# Reviewing a minibinder against arsenate reductase ArsC

A valine near the C-terminus of ArsC, an arsenate reductase from Clostridium, sits among hydrophobic side chains from two helices of a 66-residue minibinder. All structures and changes in binding described here are computed, not measured.

Target sequence: MKLRVAFICTGNSCRSQMAEGFAKKYGSDVLEIYSAGTIPVEKVNPTAVEVMKEVGVDLSKNFPKTLKDIPEKIDIAITMGCIKGCPVIDTILEEDWGLDDPVGKPLDEFRKVRDIIEEKIKNLVKRIKIVKLK

Starting binder: NLSEEAEEEIYKSIIERLRAKGFNPTNEEDIAIIEDIAENIRDADPDDEELDEIVDIIIVVLRKNQ

Folding the sequences together gives this model.
């Protein structure tokens, strides 16, 4: 049984896309992985694509999605920080990761946020595997 | 032996934390799941914050099985 996780931010162009990428890399055996924006933009942020490529994760084919594009029932909903248009998602567990938005900032800010997200994803997957293995 | 005592201590902590969050698992399948988790957590040696986070995932699994 896989748990459904959704990563949510305003634009679905940076933080939630990074989270989706790491979740697919580390947790696709235990998770169904989704991401969306409350006000999605047109494309994934090119700097986010660049810094994720540095760590072997390809976001070049990803695209921003709306909440209507993901399942109505989500087991774990994770917001990346303060978002416009508070999402109403039928979910069992909600967490806010409270991450800074790196858009419009230097490249190193994207790397800092990327590395925080990677650590949080690894820890989430570790907890899920502890609960679901054996 | 000492590893069995450690497992039992972790099991009791999980039950206590679940009860504090309003969950009182009573069926044999849920109890068996929690026993297996206590065995797995023993090797991970989680601190209190990590244990609370693991209990949150247990709640997700228990509710999804409802």

That valine is target V131, on a helix that also carries R127, I128 and I130. Binder helices 2 and 3 lie against this stretch, and helix 3 continues across the neighbouring strands. Each variant makes one mutation in the running best, initially the starting binder.

## A6I

Binder A6, in helix 1, has no lasting contact with the target. What A6I does to predicted binding is leave it about as is. Isoleucine makes no steady contact either, which probably explains the indifference, and alanine stays.

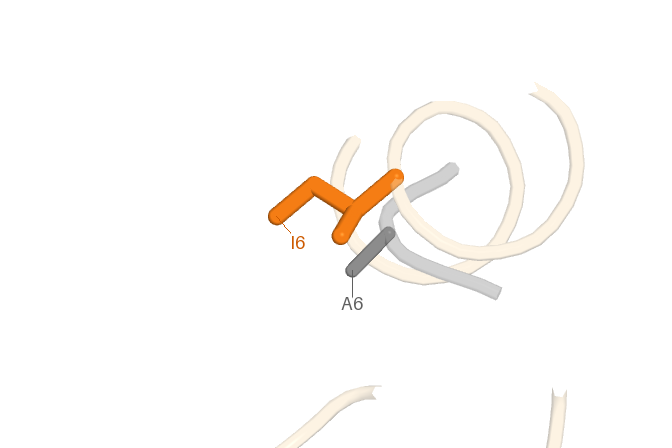
A6I, with the old side chain gray and the new one orange; target residues, otherwise blue, are too distant to appear. In every panel, a dashed line is a polar contact in that particular model; only those that persist from model to model count as bonds in the text.

## I37T

Binder I37, in helix 2, rests against target V131. I37T is likely an improvement and becomes the running best. Threonine only grazes target I130 and V131, while binder N40 settles against I130. Binder E53 loses its salt bridge to target R127, and binder D56 escapes the like charge of target E95. A smaller side chain may let helix 2 seat more comfortably.

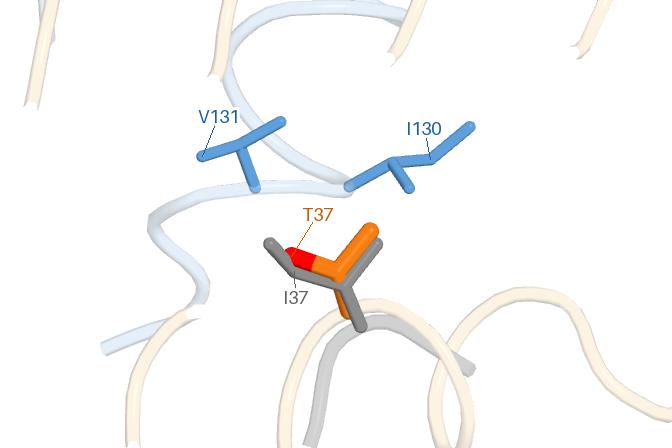
I37T beside target I130 and V131.

## I41L

Binder I41, a turn further along helix 2, touches target I130. If the binder takes on I41L, its engagement with the target will likely be enhanced, so the running best becomes I37T+I41L. Leucine keeps that contact, and both the binder E53 salt bridge and the unfavourable charge pairing of binder D56 return. Leucine's different branching or greater helix propensity may help.

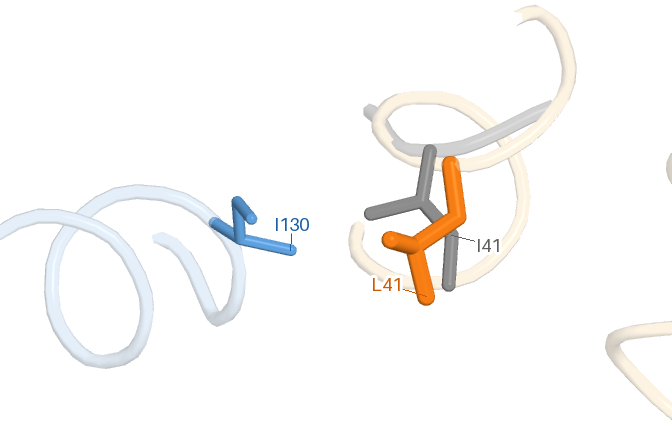
I41L beside target I130.

## E53H

Binder E53, in helix 3, lies against target R127 and forms a salt bridge with it. With the running best as the baseline, E53H keeps predicted affinity about level and is not adopted. Histidine still touches the arginine without the bridge, suggesting that the charge pair is dispensable.

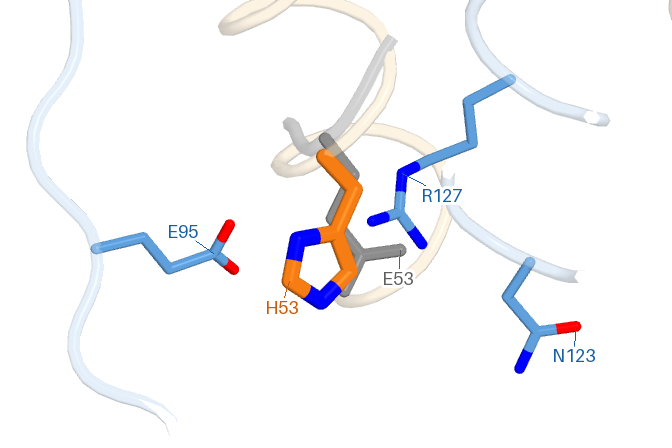
E53H with target E95, N123 and R127.

## T37I

In the running best, binder T37 sits against target V131. What the reversion T37I does to modelled binding is weaken it greatly. Isoleucine still meets the valine, but binder N40 loses both its packing and its backbone hydrogen bond with target I130. The extra bulk may hold that neighbour out of position.

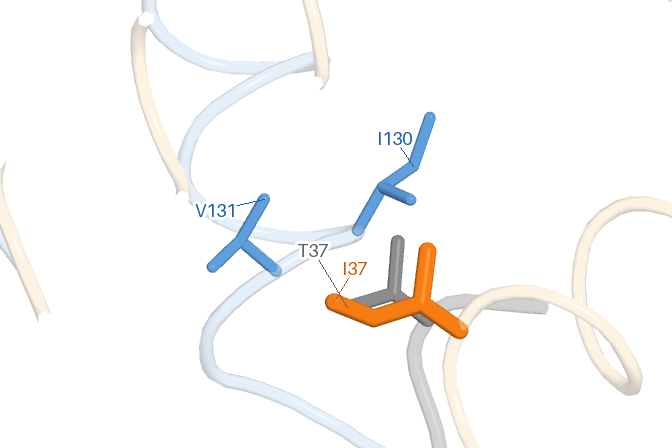
T37I with target I130 and V131.

## N40D

Binder N40, in helix 2, touches target I130 and hydrogen-bonds to its backbone. N40D is likely a setback. Aspartate trades those contacts for a salt bridge with target K132, and binder T37 slips off target V131. A carboxylate cannot donate a hydrogen bond as an amide does, and the new charge pair apparently fails to compensate.

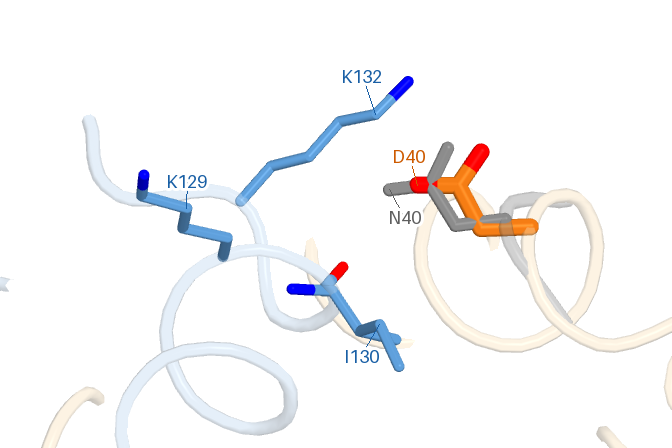
N40D with target K129, I130 and K132.

## I54N

Binder I54, in helix 3, nestles against target R127 and I130. If the binder takes on I54N, its engagement will likely be severely impaired. Asparagine only brushes these residues and target V131, and binder N40 loses its packing. A polar amide is probably a poor replacement for the hydrophobic surface needed here.

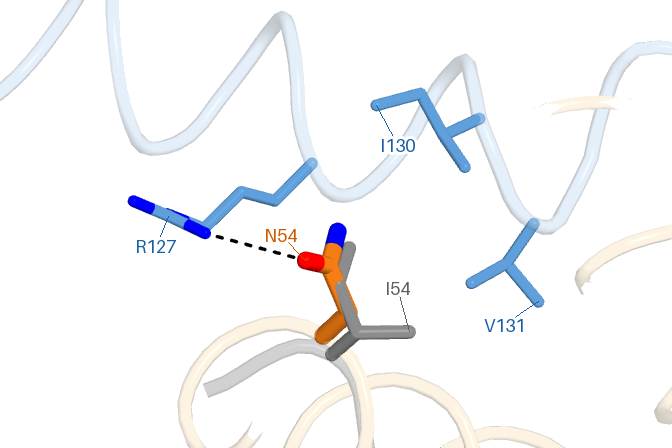
I54N with target R127, I130 and V131.

## E53Y

Binder E53 pairs with target R127. Relative to the running best, E53Y lowers predicted affinity. Tyrosine touches target E95, L124 and R127 and hydrogen-bonds to E95, while binder E50 takes over the salt bridge. These added contacts do not explain the decline, though accommodating the large ring may carry a cost.

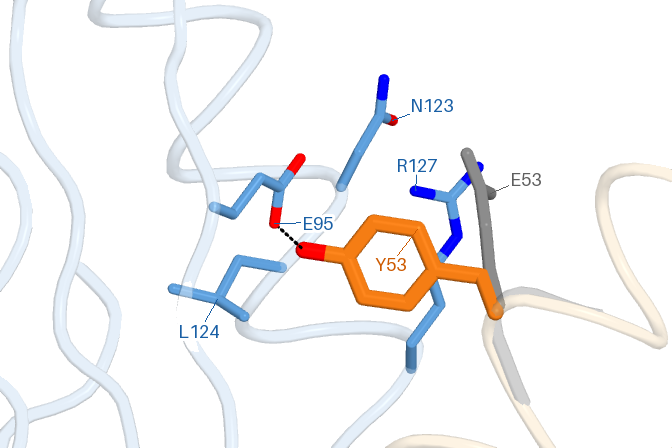
E53Y with target E95, N123, L124 and R127.

## T37Y

Binder T37 offers target V131 a small side chain. What T37Y does to computed binding is weaken it sharply. Tyrosine reaches both target I130 and V131, but binder I57 and I58 lose their hold on the valine. The ring may wedge helix 3 away from it.

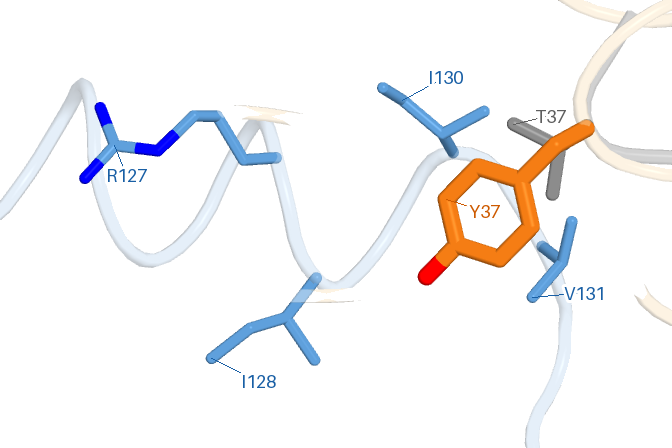
T37Y with target R127, I128, I130 and V131.

## L51I

Binder L51 belongs to helix 3 but makes no steady target contact. L51I is likely a wash, and leucine stays. Isoleucine also remains off the interface. Binder N40's packing and binder E53's salt bridge lapse, suggesting that neither is decisive.

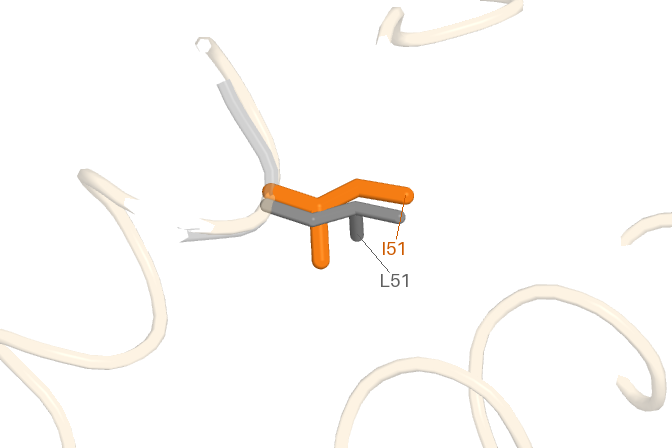
L51I, with no target residue near enough to draw.

## E53F

Binder E53 meets target R127 through both packing and charge. If the binder takes on E53F, its engagement will likely be greatly impaired. Phenylalanine touches target L124 and R127, and binder T37 leaves target V131. Since histidine is tolerated and tyrosine costs less, this position seems to favour some polarity.

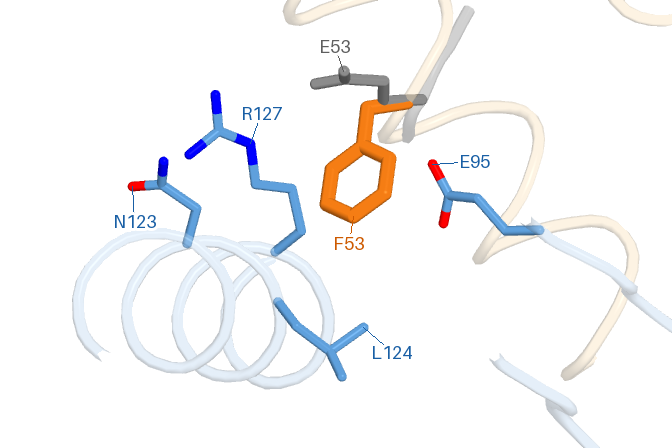
E53F with target E95, N123, L124 and R127.

## I33F

Binder I33, in helix 2, just skims target V131. Against the running best, I33F lowers expected affinity. Phenylalanine makes fuller contact with the valine, while binder N40 stops packing against target I130. The rigid ring may crowd this edge of the site.

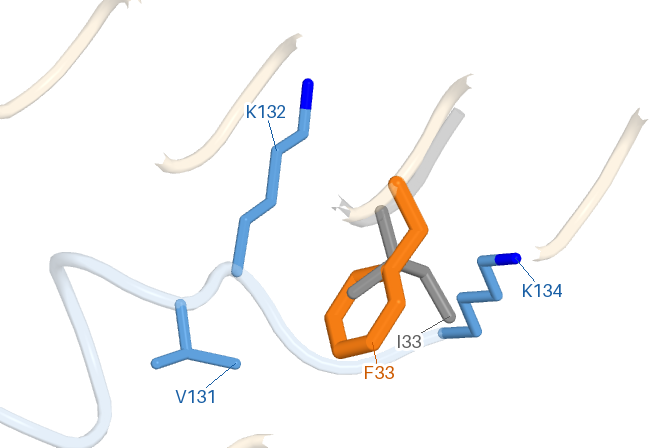
I33F with target V131, K132 and K134.

## T37M

Binder T37 leans on target V131. What T37M does to predicted binding is weaken it substantially. Methionine retains that contact, but binder N40 and I54 both lose their packing against target I130. Even a flexible side chain appears too large here.

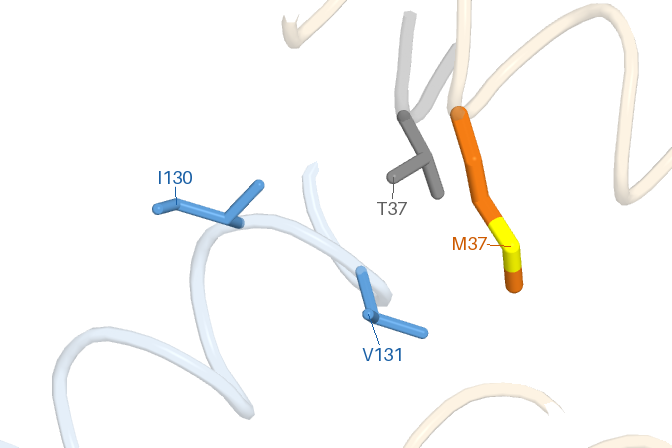
T37M with target I130 and V131.

## I33L

Binder I33 has only a glancing contact with target V131. I33L is likely neutral and is not carried forward. Leucine sits more fully against the valine, as phenylalanine does, so closer contact alone seems to earn nothing.

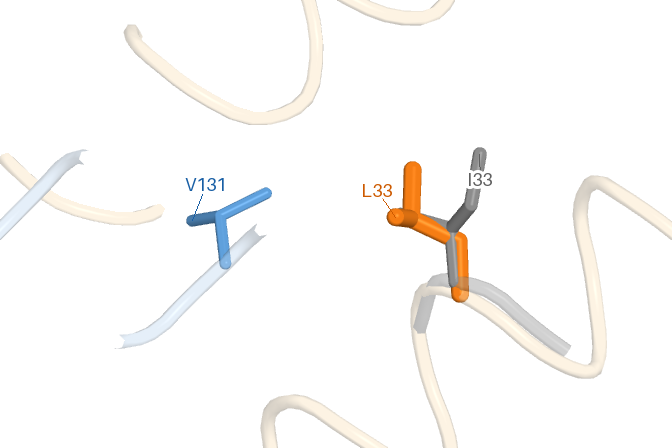
I33L beside target V131.

## L41D

Binder L41 covers target I130. With L41D, the binder's engagement will likely be much impaired. Aspartate still touches the isoleucine, so the contacts alone do not explain the drop. Placing a charge against a hydrophobic side chain probably costs hydration without supplying a partner.

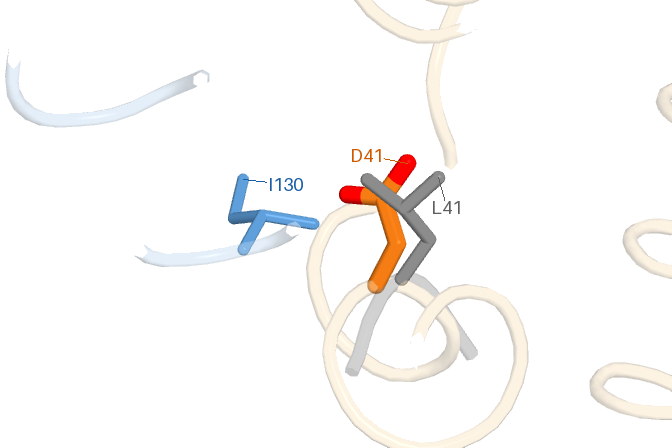
L41D beside target I130.

## R63K

Binder R63, late in helix 3, lies on target I92. Compared with the running best, R63K keeps modelled affinity near baseline, and arginine stays. Lysine makes the same contact, presumably through a similar aliphatic stem. Binder T37 and N40 lose some packing at no evident cost.

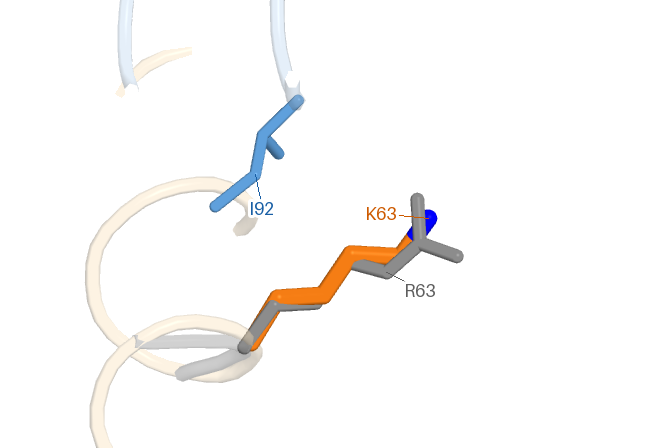
R63K beside target I92.

## N40W

Binder N40 holds target I130 through packing and a backbone hydrogen bond. What N40W does to expected binding is weaken it. Tryptophan keeps the packing but loses the bond, while binder I57 and V61 gain contacts with target R127 and K132, respectively. As with aspartate, the missing hydrogen bond is a plausible cause.

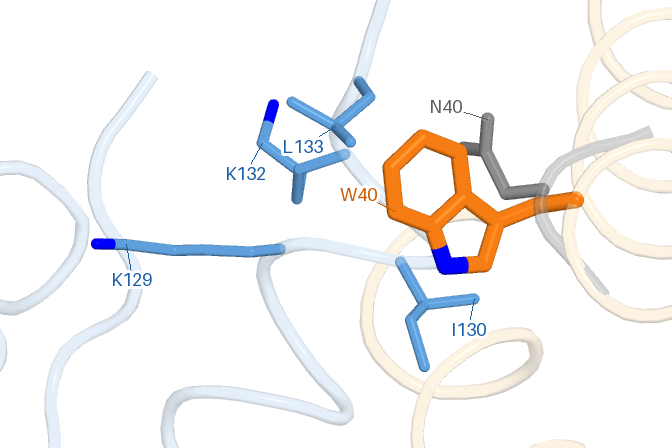
N40W with target K129, I130, K132 and L133.

## L41M

Binder L41 rests on target I130. L41M is likely a wash, so leucine remains. Methionine preserves that contact, although binder T37 and N40 lose packing. Side chains that are hydrophobic and unbranched near the backbone seem to suit this position.

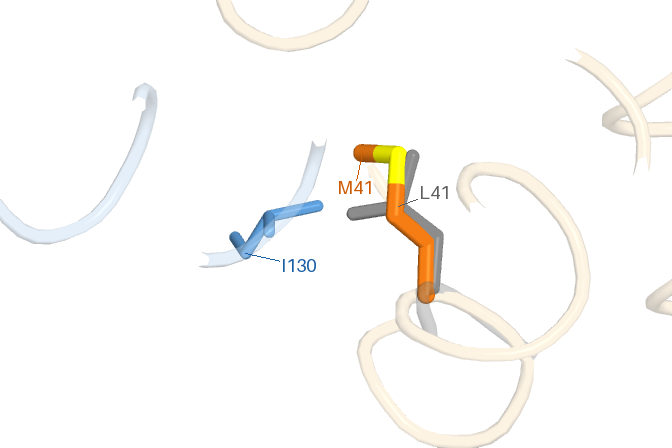
L41M beside target I130.

## The final design and what ArsC wants

The overall best is I37T+I41L, predicted to bind far better than the start, with a confidently modelled interface.

Final binder: NLSEEAEEEIYKSIIERLRAKGFNPTNEEDIAIIEDTAENLRDADPDDEELDEIVDIIIVVLRKNQ

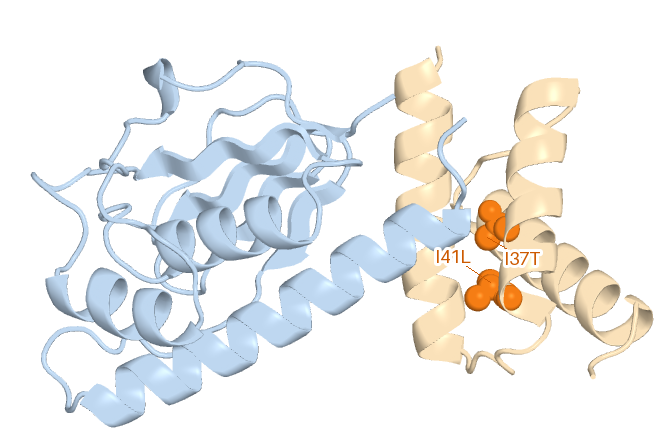
The final complex, with the target pale blue, the binder pale orange and the I37T+I41L side chains as orange spheres.

The predictions favour a close, uncrowded fit around target I130 and V131. On the binder, that means a small threonine at 37, an asparagine at 40 to hydrogen-bond with the target backbone, leucine or methionine at 41, and a hydrophobic isoleucine at 54. Binder position 53, facing target R127, does best with glutamate or histidine.

The rest of the modelled interface is largely untested. Binder I57 and I58 cover target V131, binder V61 meets target L133, and binder V60 fills the patch of target L3, I76, I92 and L93. At the edges, binder D36 and K64 form salt bridges with target K134 and D75, respectively.

The predictions argue against larger residues at binder position 37, losing the amide at 40, aspartate at 41, asparagine at 54, and large aromatic rings at 33 or 53. Extra contacts alone are a poor guide, since several variants add them and are still predicted to bind less well.